User: The target is an ArsR family transcriptional regulator from Campylobacter, possibly a single domain of it, and the binder is an antibody Fv.

Target sequence: MIAETSINGYIASADKHEIQKTKIMKALFKYPNGASRHMLSEETGLPTATVSARVNSLVFLGRIKERGKDKCPITGVTVKWCFFNENHSMNESIIKSEKEPSDD

Starting design: VH: EVQLVESGGGLVQPGGSLRLSCVASGFTFSDDYMNWVRQAPGKGLEWLSYINPAGTVKYYADSVKGRFTISRDNAKNSMYLQMNSLRAEDTAVYYCVREDWEFINGIPSLRFGSWGQGTLVTVSS VL: DIVMTQSPLSLPVTPGEPASISCRSSQSLLRNGYNFLDWYLQKPGQSPQLLIYLASNRASGVPDRFSGSGSGTDFTLKISRVEAEDVGVYYCMQSSNGATFGQGTRLEIK

Backbone model:
């Protein structure tokens, strides 16, 4: 009972984080040329701290690339920018050898 | 069942204004991106605008930027299009469109899977 | 600014015969290994309905006589045996960067 209650609480928290990651990935799709964390926060309606934590996880998982720094159009502050990882897939190692298609 | 019902179309003179409404049901409206698409009589489809779930991020086609404003009221399950400085070429049926998303290997795919019936706007002297 | 070009713009077909509609984009729609090209049908007096998404996937309830193919910049919608209910205007749409429709192909029974 007690151990299963702790496990169920963990599982419920993991589902919440996956929902948040899904929202962030939908938002990032709208920005083929990348987005700042603040842009993703505005797009998703999630607090900036929540976005930062989820983006860090998505970067670790290889679903988001952080590339370069540029001025955020909302805050005016130079920050890291987030992009879809074009090579993210179940077969990422195979795809890494291929050239990215032209700009969308 | 997803339903989208547009209203507010009508006859208006050039330079005039009109506000379209879309009432949604059958899904959690506050979770979804919403769009306006129009179709001039006898012509093809033209995407106009989208609004994010929170209503804080909006994007417009060049043909309407500066004249049209998209908004939403999630408490009323409603989306709006405020159209100002109307021109004859704005004559069209205006559709409310819900974004249906699909994820394949973590990659999101946008689809326009749910459309309203449309509301006719006629801009004529 | 992605331009979508359809051909033919008008397609008269005898019932029971195949039909083929071409769609070309000014830029590649291949993004993350997927082609962001959808097909819609607008039947007379109706709103558009989704037929095909991601170039080749049939939407729910779409008959298997409809198929999509192609990659990058060149895409095709095929109807293996045209039926009277297939009359309408077919639109391709790119969803790689924003949304852009082709000009439409009017399919008519002759």
């Amino acid at each position: 009972m007690i151990a299963e209650t702790s496990i169920n609480g963990y599982i419920a928290s993991a589902d919440k984080h996956e929902i948040q990651k899904t929202k962030i990935m939908k938002a990032l799709f709208k920005y083929p040329n990348g987005a700042s964390r603040h842009m993703l926060s505005e797009e998703t309606g999630l607090p900036t701290a929540t976005v930062s934590a989820r983006v860090n996880s998505l970067v670790f998982l290889g679903r988001i690339k952080e590339r370069g720094k540029d001025k955020c159009p909302i805050t005016g502050v130079t920050v890291k920018w987030c992009f879809f990882n074009e090579n993210h897939s179940m077969n990422e190692s195979i795809i890494k050898s291929e050239k990215e298609p032209s700009d969308d | 069942e997803v339903q989208l019902v547009e209203s507010g179309g009508g006859l208006v003179q050039p330079g005039g204004s009109l506000r379209l409404s879309c009432v949604a049901s059958g899904f959690t409206f506050s979770d979804d991106y919403m769009n306006w698409v129009r179709q001039a009589p006898g012509k093809g489809l033209e995407w106009l605008s989208y609004i994010n779930p929170a209503g804080t991020v909006k994007y417009y086609a060049d043909s309407v930027k500066g004249r049209f404003t998209i908004s939403r009221d999630n408490a009323k399950n409603s989306m709006y299009l405020q159209m100002n400085s109307l021109r004859a070429e704005d004559t069209a049926v205006y559709y409310c469109v819900r974004e249906d998303w699909e994820f394949i290997n973590g990659i999101p795919s946008l689809r326009f899977g749910s459309w309203g019936q449309g509301t006719l706007v006629t801009v004529s002297s | 600014d992605i331009v979508m070009t359809q051909s033919p713009l008008s397609l008269p077909v005898t019932p029971g015969e195949p039909a083929s509609i071409s769609c070309r984009s000014s830029q590649s729609l291949l993004r993350n290994g997927y082609n962001f090209l959808d097909w819609y049908l607008q039947k007379p007096g109706q709103s558009p309905q989704l037929l095909i998404y991601l170039a080749s996937n049939r939407a729910s309830g779409v008959p298997d006589r409809f198929s999509g193919s192609g990659s990058g910049t060149d895409f095709t919608l095929k109807i293996s045996r045209v039926e009277a209910e297939d009359v309408g205007v077919y639109y391709c749409m790119q969803s790689s960067n924003g949304a852009t429709f082709g000009q439409g192909t009017r399919l008519e029974i002759k």

How does the antibody sit?

Advisor: Every structure and binding effect here comes from prediction, not measurement. Numbering is sequential along each chain; HC and LC mark the antibody's heavy and light chains, and unprefixed residues are the target's.

The antibody covers a helix carrying T22, K26, F29 and K30. HC W101 lies across the last three, HC F103 rests on T22 and K26, and HC E99 forms a salt bridge with K30, which HC Y33 and HC Y50 also touch. CDR-H2 meets E42 and E43 on another helix, the tip of CDR-H3 reaches R63 and F84, and the light chain contacts F29 and P32.

User: What does HC T56N do?

Advisor: It ranks far worse than the start. In CDR-H2, HC T56 hydrogen-bonds to the backbone of E42, whereas the variant has no reliable placement. Asparagine can also donate hydrogen bonds, so threonine's particular reach or shape may matter.

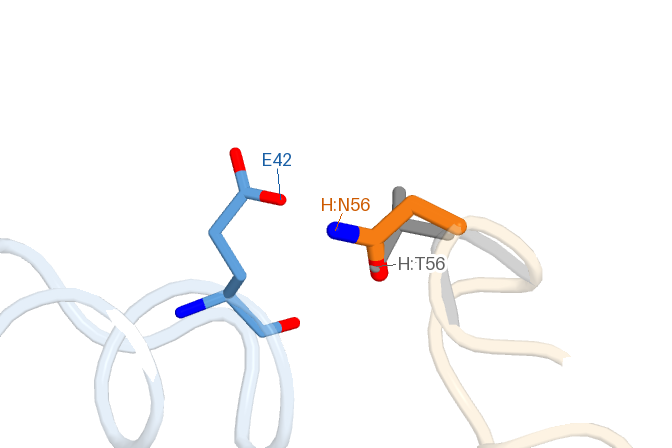
HC T56N near E42, overlaid on the earlier pose, with the old side chain gray, the new one orange and target residues blue. Only one of the repeated predictions is pictured each time, with dashes for its possible hydrogen bonds; only those that persist from model to model count as bonds in the text.

User: And HC F103T, in CDR-H3?

Advisor: The calculation strongly disfavors it. The phenylalanine ring lies against T22 and K26, and with threonine the docking becomes uncertain. A small polar side chain probably covers this helix surface less well.

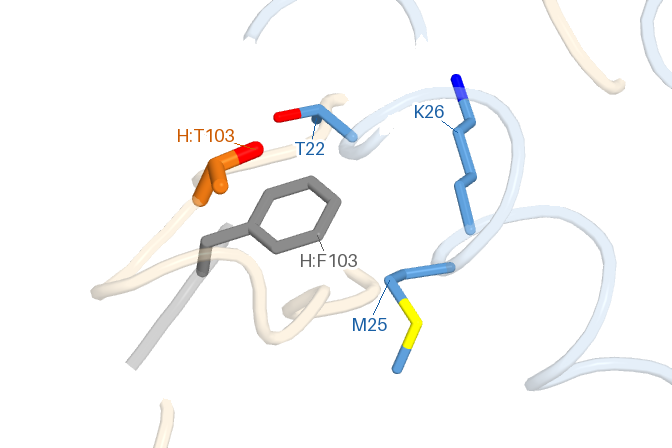
HC F103T with T22, M25 and K26.

User: What about HC Y50I?

Advisor: This is expected to reduce affinity sharply. HC Y50 in CDR-H2 offers a flat ring to K30, a natural partner for lysine's long side chain. Isoleucine is shorter and not aromatic, which may be why no dependable pose emerges.

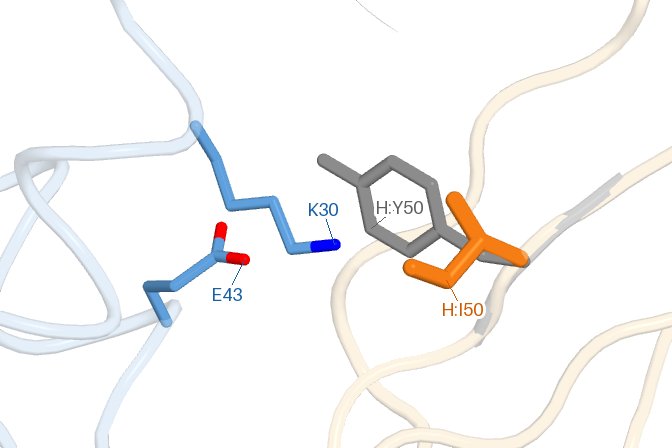
HC Y50I near K30 and E43, overlaid on the earlier pose.

User: How does HC A54G/L110A fare?

Advisor: It comes out far behind, without a settled binding mode. HC A54 in CDR-H2 has no consistent contact, and HC L110 in CDR-H3 only grazes F29 and K30, so contacts explain little. Either substitution might loosen its loop.

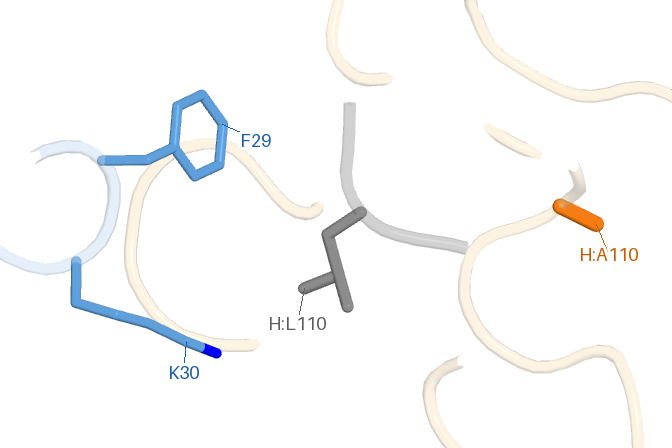
HC L110A near F29 and K30, overlaid on the earlier pose.

User: What happens with HC F103P/L110F?

Advisor: The pair ranks much worse, and its placement is unreliable. It removes the ring that meets T22 and K26 and adds bulk beside F29 and K30. Either could be responsible.

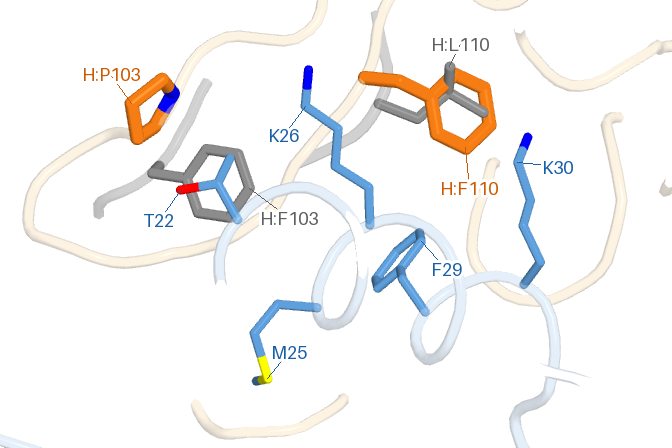
HC F103P/L110F near T22, M25, K26, F29 and K30, overlaid on the earlier pose.

User: On the light chain, what does LC N32W do?

Advisor: It is expected to enhance affinity and becomes the running best. The CDR-L1 asparagine only brushes F84, N85 and E86, while tryptophan lies against F29, F84 and E86. LC R31 gives up its packing against F29, but a broad ring covering two phenylalanines plausibly outweighs that.

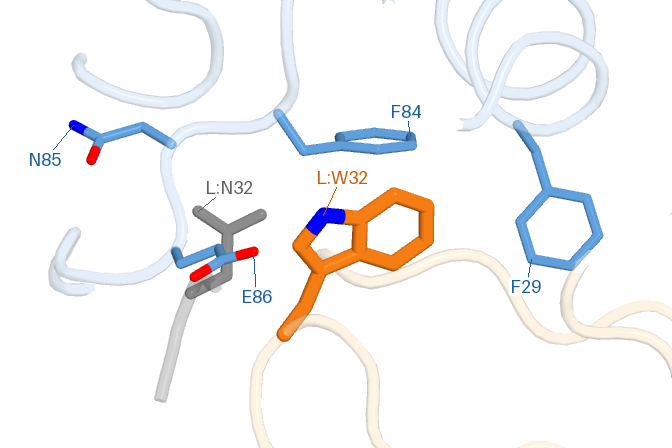
LC N32W with F29, F84, N85 and E86.

User: With that carried forward, what about HC L110I/LC S95A?

Advisor: It ranks worse than the running best. HC 110 now sits against F29 as either leucine or isoleucine, and LC 95 in CDR-L3 stays marginal to F29. Elsewhere, HC D31 gains a salt bridge with K23, while LC N97 leaves P32. That lost contact may contribute, but neither substitution can be singled out.

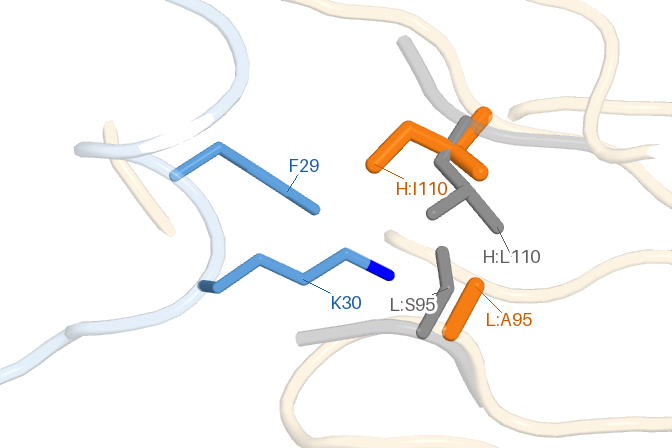
HC L110I/LC S95A with F29 and K30.

User: How about HC W101F?

Advisor: The variant falls far behind in the prediction. Tryptophan spans K26, F29 and K30, and phenylalanine yields no trustworthy pose. Being aromatic is apparently not enough; the double ring's particular shape may count.

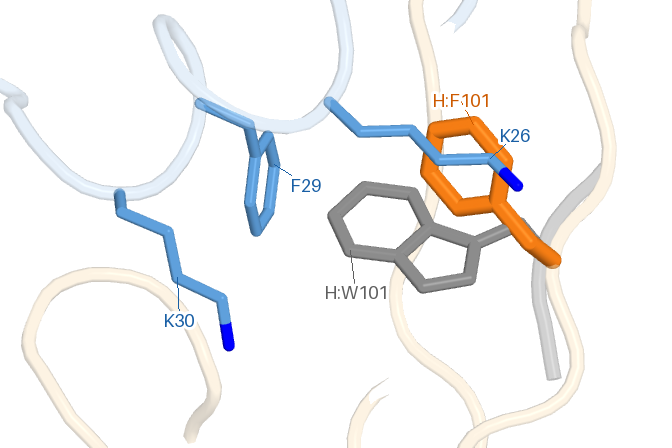
HC W101F near K26, F29 and K30, overlaid on the earlier pose.

User: And HC V57H/P108V?

Advisor: A large drop in affinity is predicted. HC V57 in CDR-H2 fits against E42 and E43, and HC P108 in CDR-H3 against F29 and F84; the variant has no clear position. Histidine may crowd its site, or losing proline may relax the loop.

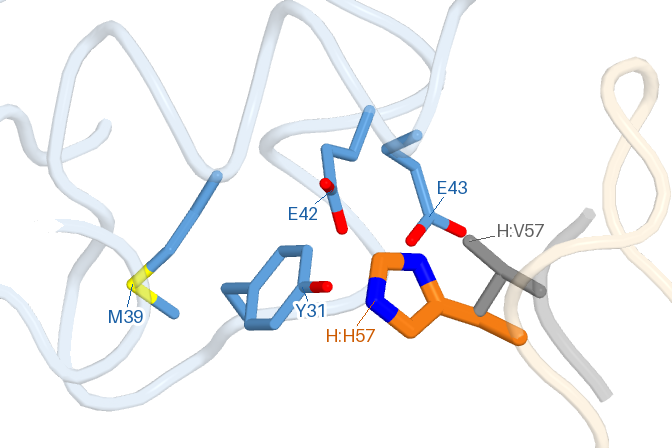
HC V57H with Y31, M39, E42 and E43.

User: What does HC F103P do by itself?

Advisor: It is heavily disfavored. In the running best, the ring covers T22, M25 and K26, and with proline the docking is again doubtful. Proline offers less surface and restricts the backbone, so it could account for the earlier HC F103P/L110F result alone.

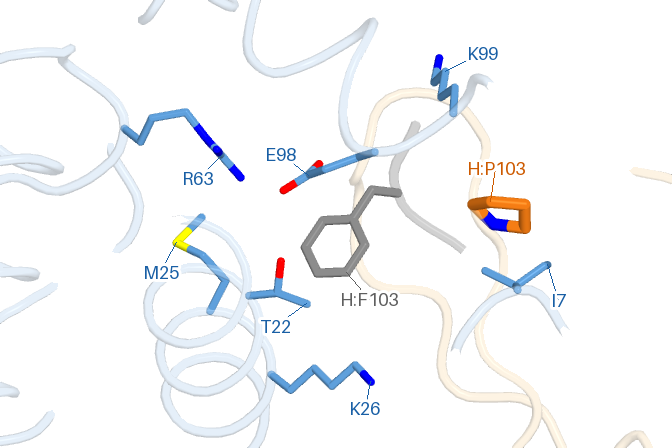
HC F103P near I7, T22, M25, K26, R63, E98 and K99, overlaid on the earlier pose.

User: What about HC A54Q/LC S96A?

Advisor: This pair comes out ahead and is the new running best. Where alanine has no lasting contact, HC Q54 hydrogen-bonds to the backbone of T44 and rests on G45. Its long, polar side chain seems suited to this helix end. LC 96 in CDR-L3 only skims P32 before and after, so glutamine is the likelier contributor, though it is not tested alone.

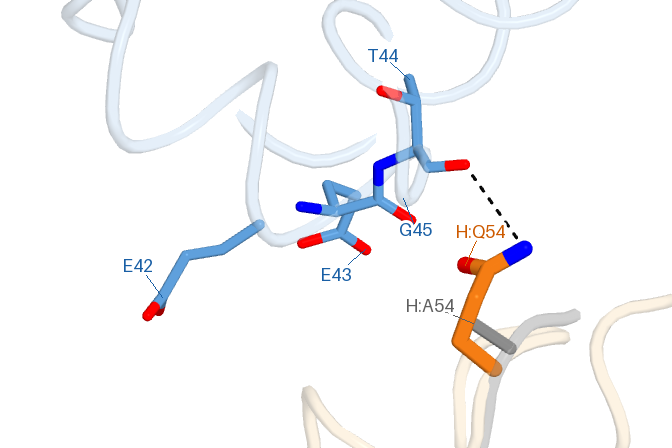
HC A54Q with E42, E43, T44 and G45.

User: On that background, how does HC Y33K fare?

Advisor: It ranks far worse. HC Y33 in CDR-H1 lies against K30 and E43 and hydrogen-bonds to E43; with lysine, no credible pose is found. Lysine could in principle pair with E43, but it removes the ring and puts positive charge near K30.

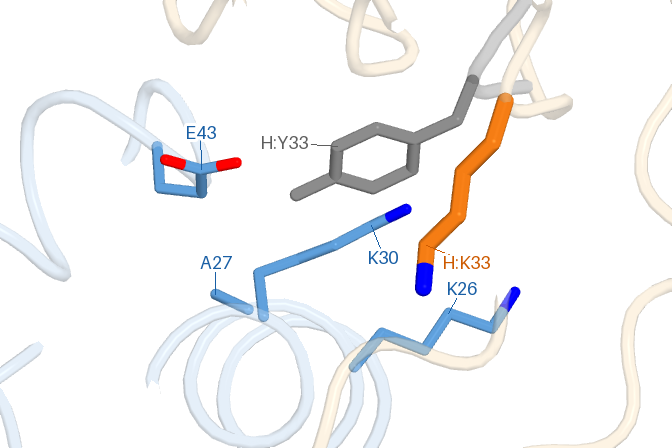
HC Y33K near K26, A27, K30 and E43, overlaid on the earlier pose.

User: And LC Y53M, in the framework?

Advisor: The calculation puts it far behind. Neither side chain contacts the target consistently, yet the antibody shifts. HC Y50 loses a hydrogen bond it makes to E43 in the running best, and LC N97 loses P32. The effect looks indirect, perhaps through support of the binding loops.

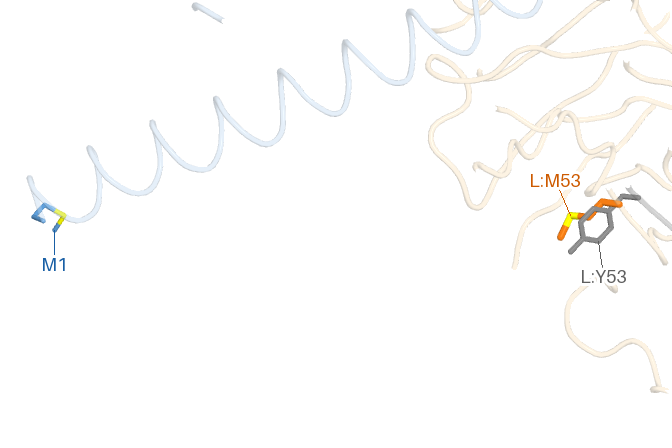
LC Y53M with the target's M1.

User: What comes of HC Y59R/W101S?

Advisor: It is expected to reduce affinity. In CDR-H2, HC R59 turns a glancing contact with Y31 into a hydrogen bond. HC S101 touches and hydrogen-bonds to K26, but lacks tryptophan's reach to F29 and K30. HC Q54 gains packing against T44, while HC Y50 loses its bond to E43, HC L110 leaves F29 and LC N97 leaves P32. The new polar contacts apparently do not repay these losses. The decline is milder than with HC W101F, but the partner substitution and background differ.

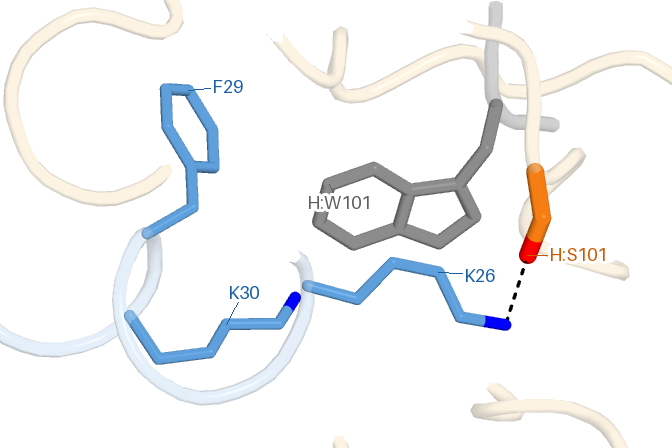
HC W101S with K26, F29 and K30.

User: How about LC F36R/A99S?

Advisor: The calculation favors it, making it the running best. In CDR-L1, arginine lies against F29 as phenylalanine does, a fit that suits its flat, charged end. LC 99 in CDR-L3 makes no regular contact either way.

The pose moves: HC I107 gains F84, and LC R31 regains both its packing against F29 and its hydrogen bond to that backbone. Meanwhile HC P108 leaves F84, HC L110 leaves F29 and LC W32 leaves E86. The benefit may come from this reseating, and cannot be assigned to one substitution.

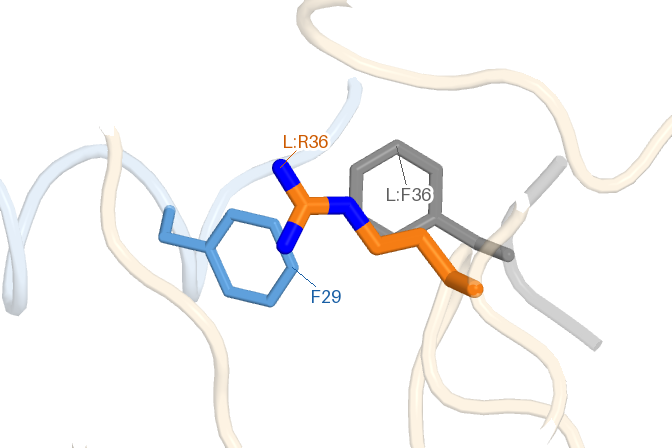
LC F36R with F29.

User: From there, what does HC F103V/L110K do?

Advisor: It ranks about level, so the running best is kept. HC V103 only brushes T22, where phenylalanine covers T22 and K26. HC K110 grazes K30, where leucine grazes F29 and K30. The pose shifts and HC P108 picks up K26, perhaps compensating. The ring at HC 103 is therefore not indispensable in this setting.

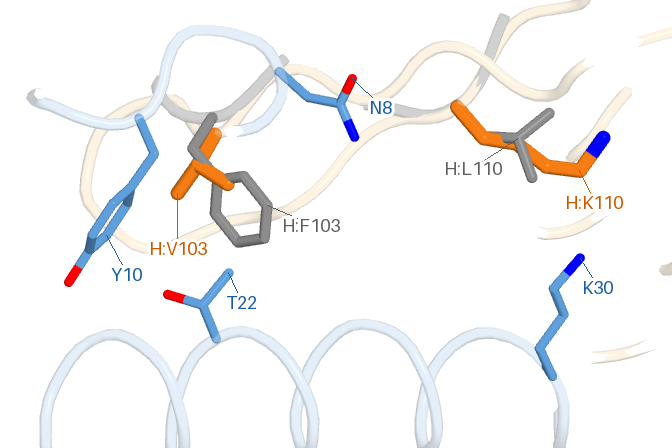
HC F103V/L110K near N8, Y10, T22 and K30, with the previous binder overlaid on the new pose.

User: And HC P108N/L110Y?

Advisor: It comes out far behind, with no convincing placement. A polar residue replaces the proline against F29, and a large ring replaces a leucine at the fringe of F29 and K30. Altered loop shape or crowding could each explain it.

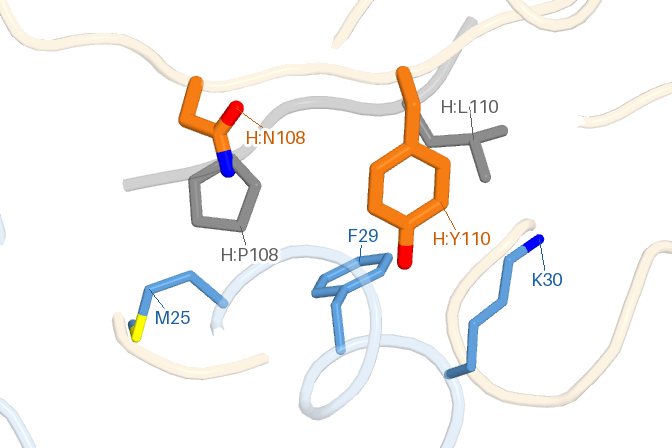
HC P108N/L110Y near M25, F29 and K30, overlaid on the earlier pose.

User: Which design is best overall?

Advisor: The one carrying HC A54Q and LC N32W/F36R/S96A/A99S. It ranks far better than the start, with a confidently predicted interface.

Final design: VH: EVQLVESGGGLVQPGGSLRLSCVASGFTFSDDYMNWVRQAPGKGLEWLSYINPQGTVKYYADSVKGRFTISRDNAKNSMYLQMNSLRAEDTAVYYCVREDWEFINGIPSLRFGSWGQGTLVTVSS VL: DIVMTQSPLSLPVTPGEPASISCRSSQSLLRWGYNRLDWYLQKPGQSPQLLIYLASNRASGVPDRFSGSGSGTDFTLKISRVEAEDVGVYYCMQSANGSTFGQGTRLEIK

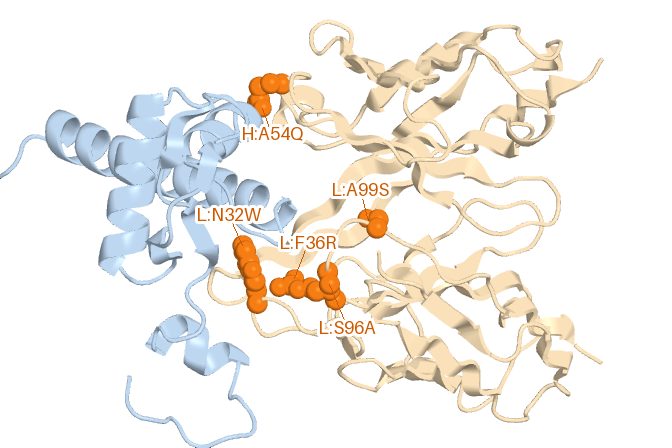
The final complex, with the target pale blue, the binder pale orange and side chains that differ from the start as orange spheres.

User: What does this target want from a binder?

Advisor: The predictions favor surrounding F29 and K30. Around K30, that means tryptophan at HC 101 and tyrosines at HC 33 and HC 50, alongside the HC E99 salt bridge, which is never varied. Around F29, they favor tryptophan at LC 32, which in the final design also covers M25, L28 and F84. It is joined by HC P108, LC R31 and LC R36, the last favored together with LC A99S.

From E42 to G45, the preference is for polar side chains that reach the target's backbone: HC N52, HC T56 and probably HC Q54. At the edges, the best design keeps LC N97 against P32 and brings HC N105, HC I107 and LC Y34 against I94.

The predictions argue against replacing the rings around K30, against asparagine at HC 56, and against threonine or proline at HC 103, although valine there is tolerated alongside HC L110K. They also favor keeping LC Y53, even though it makes no lasting contact with the target.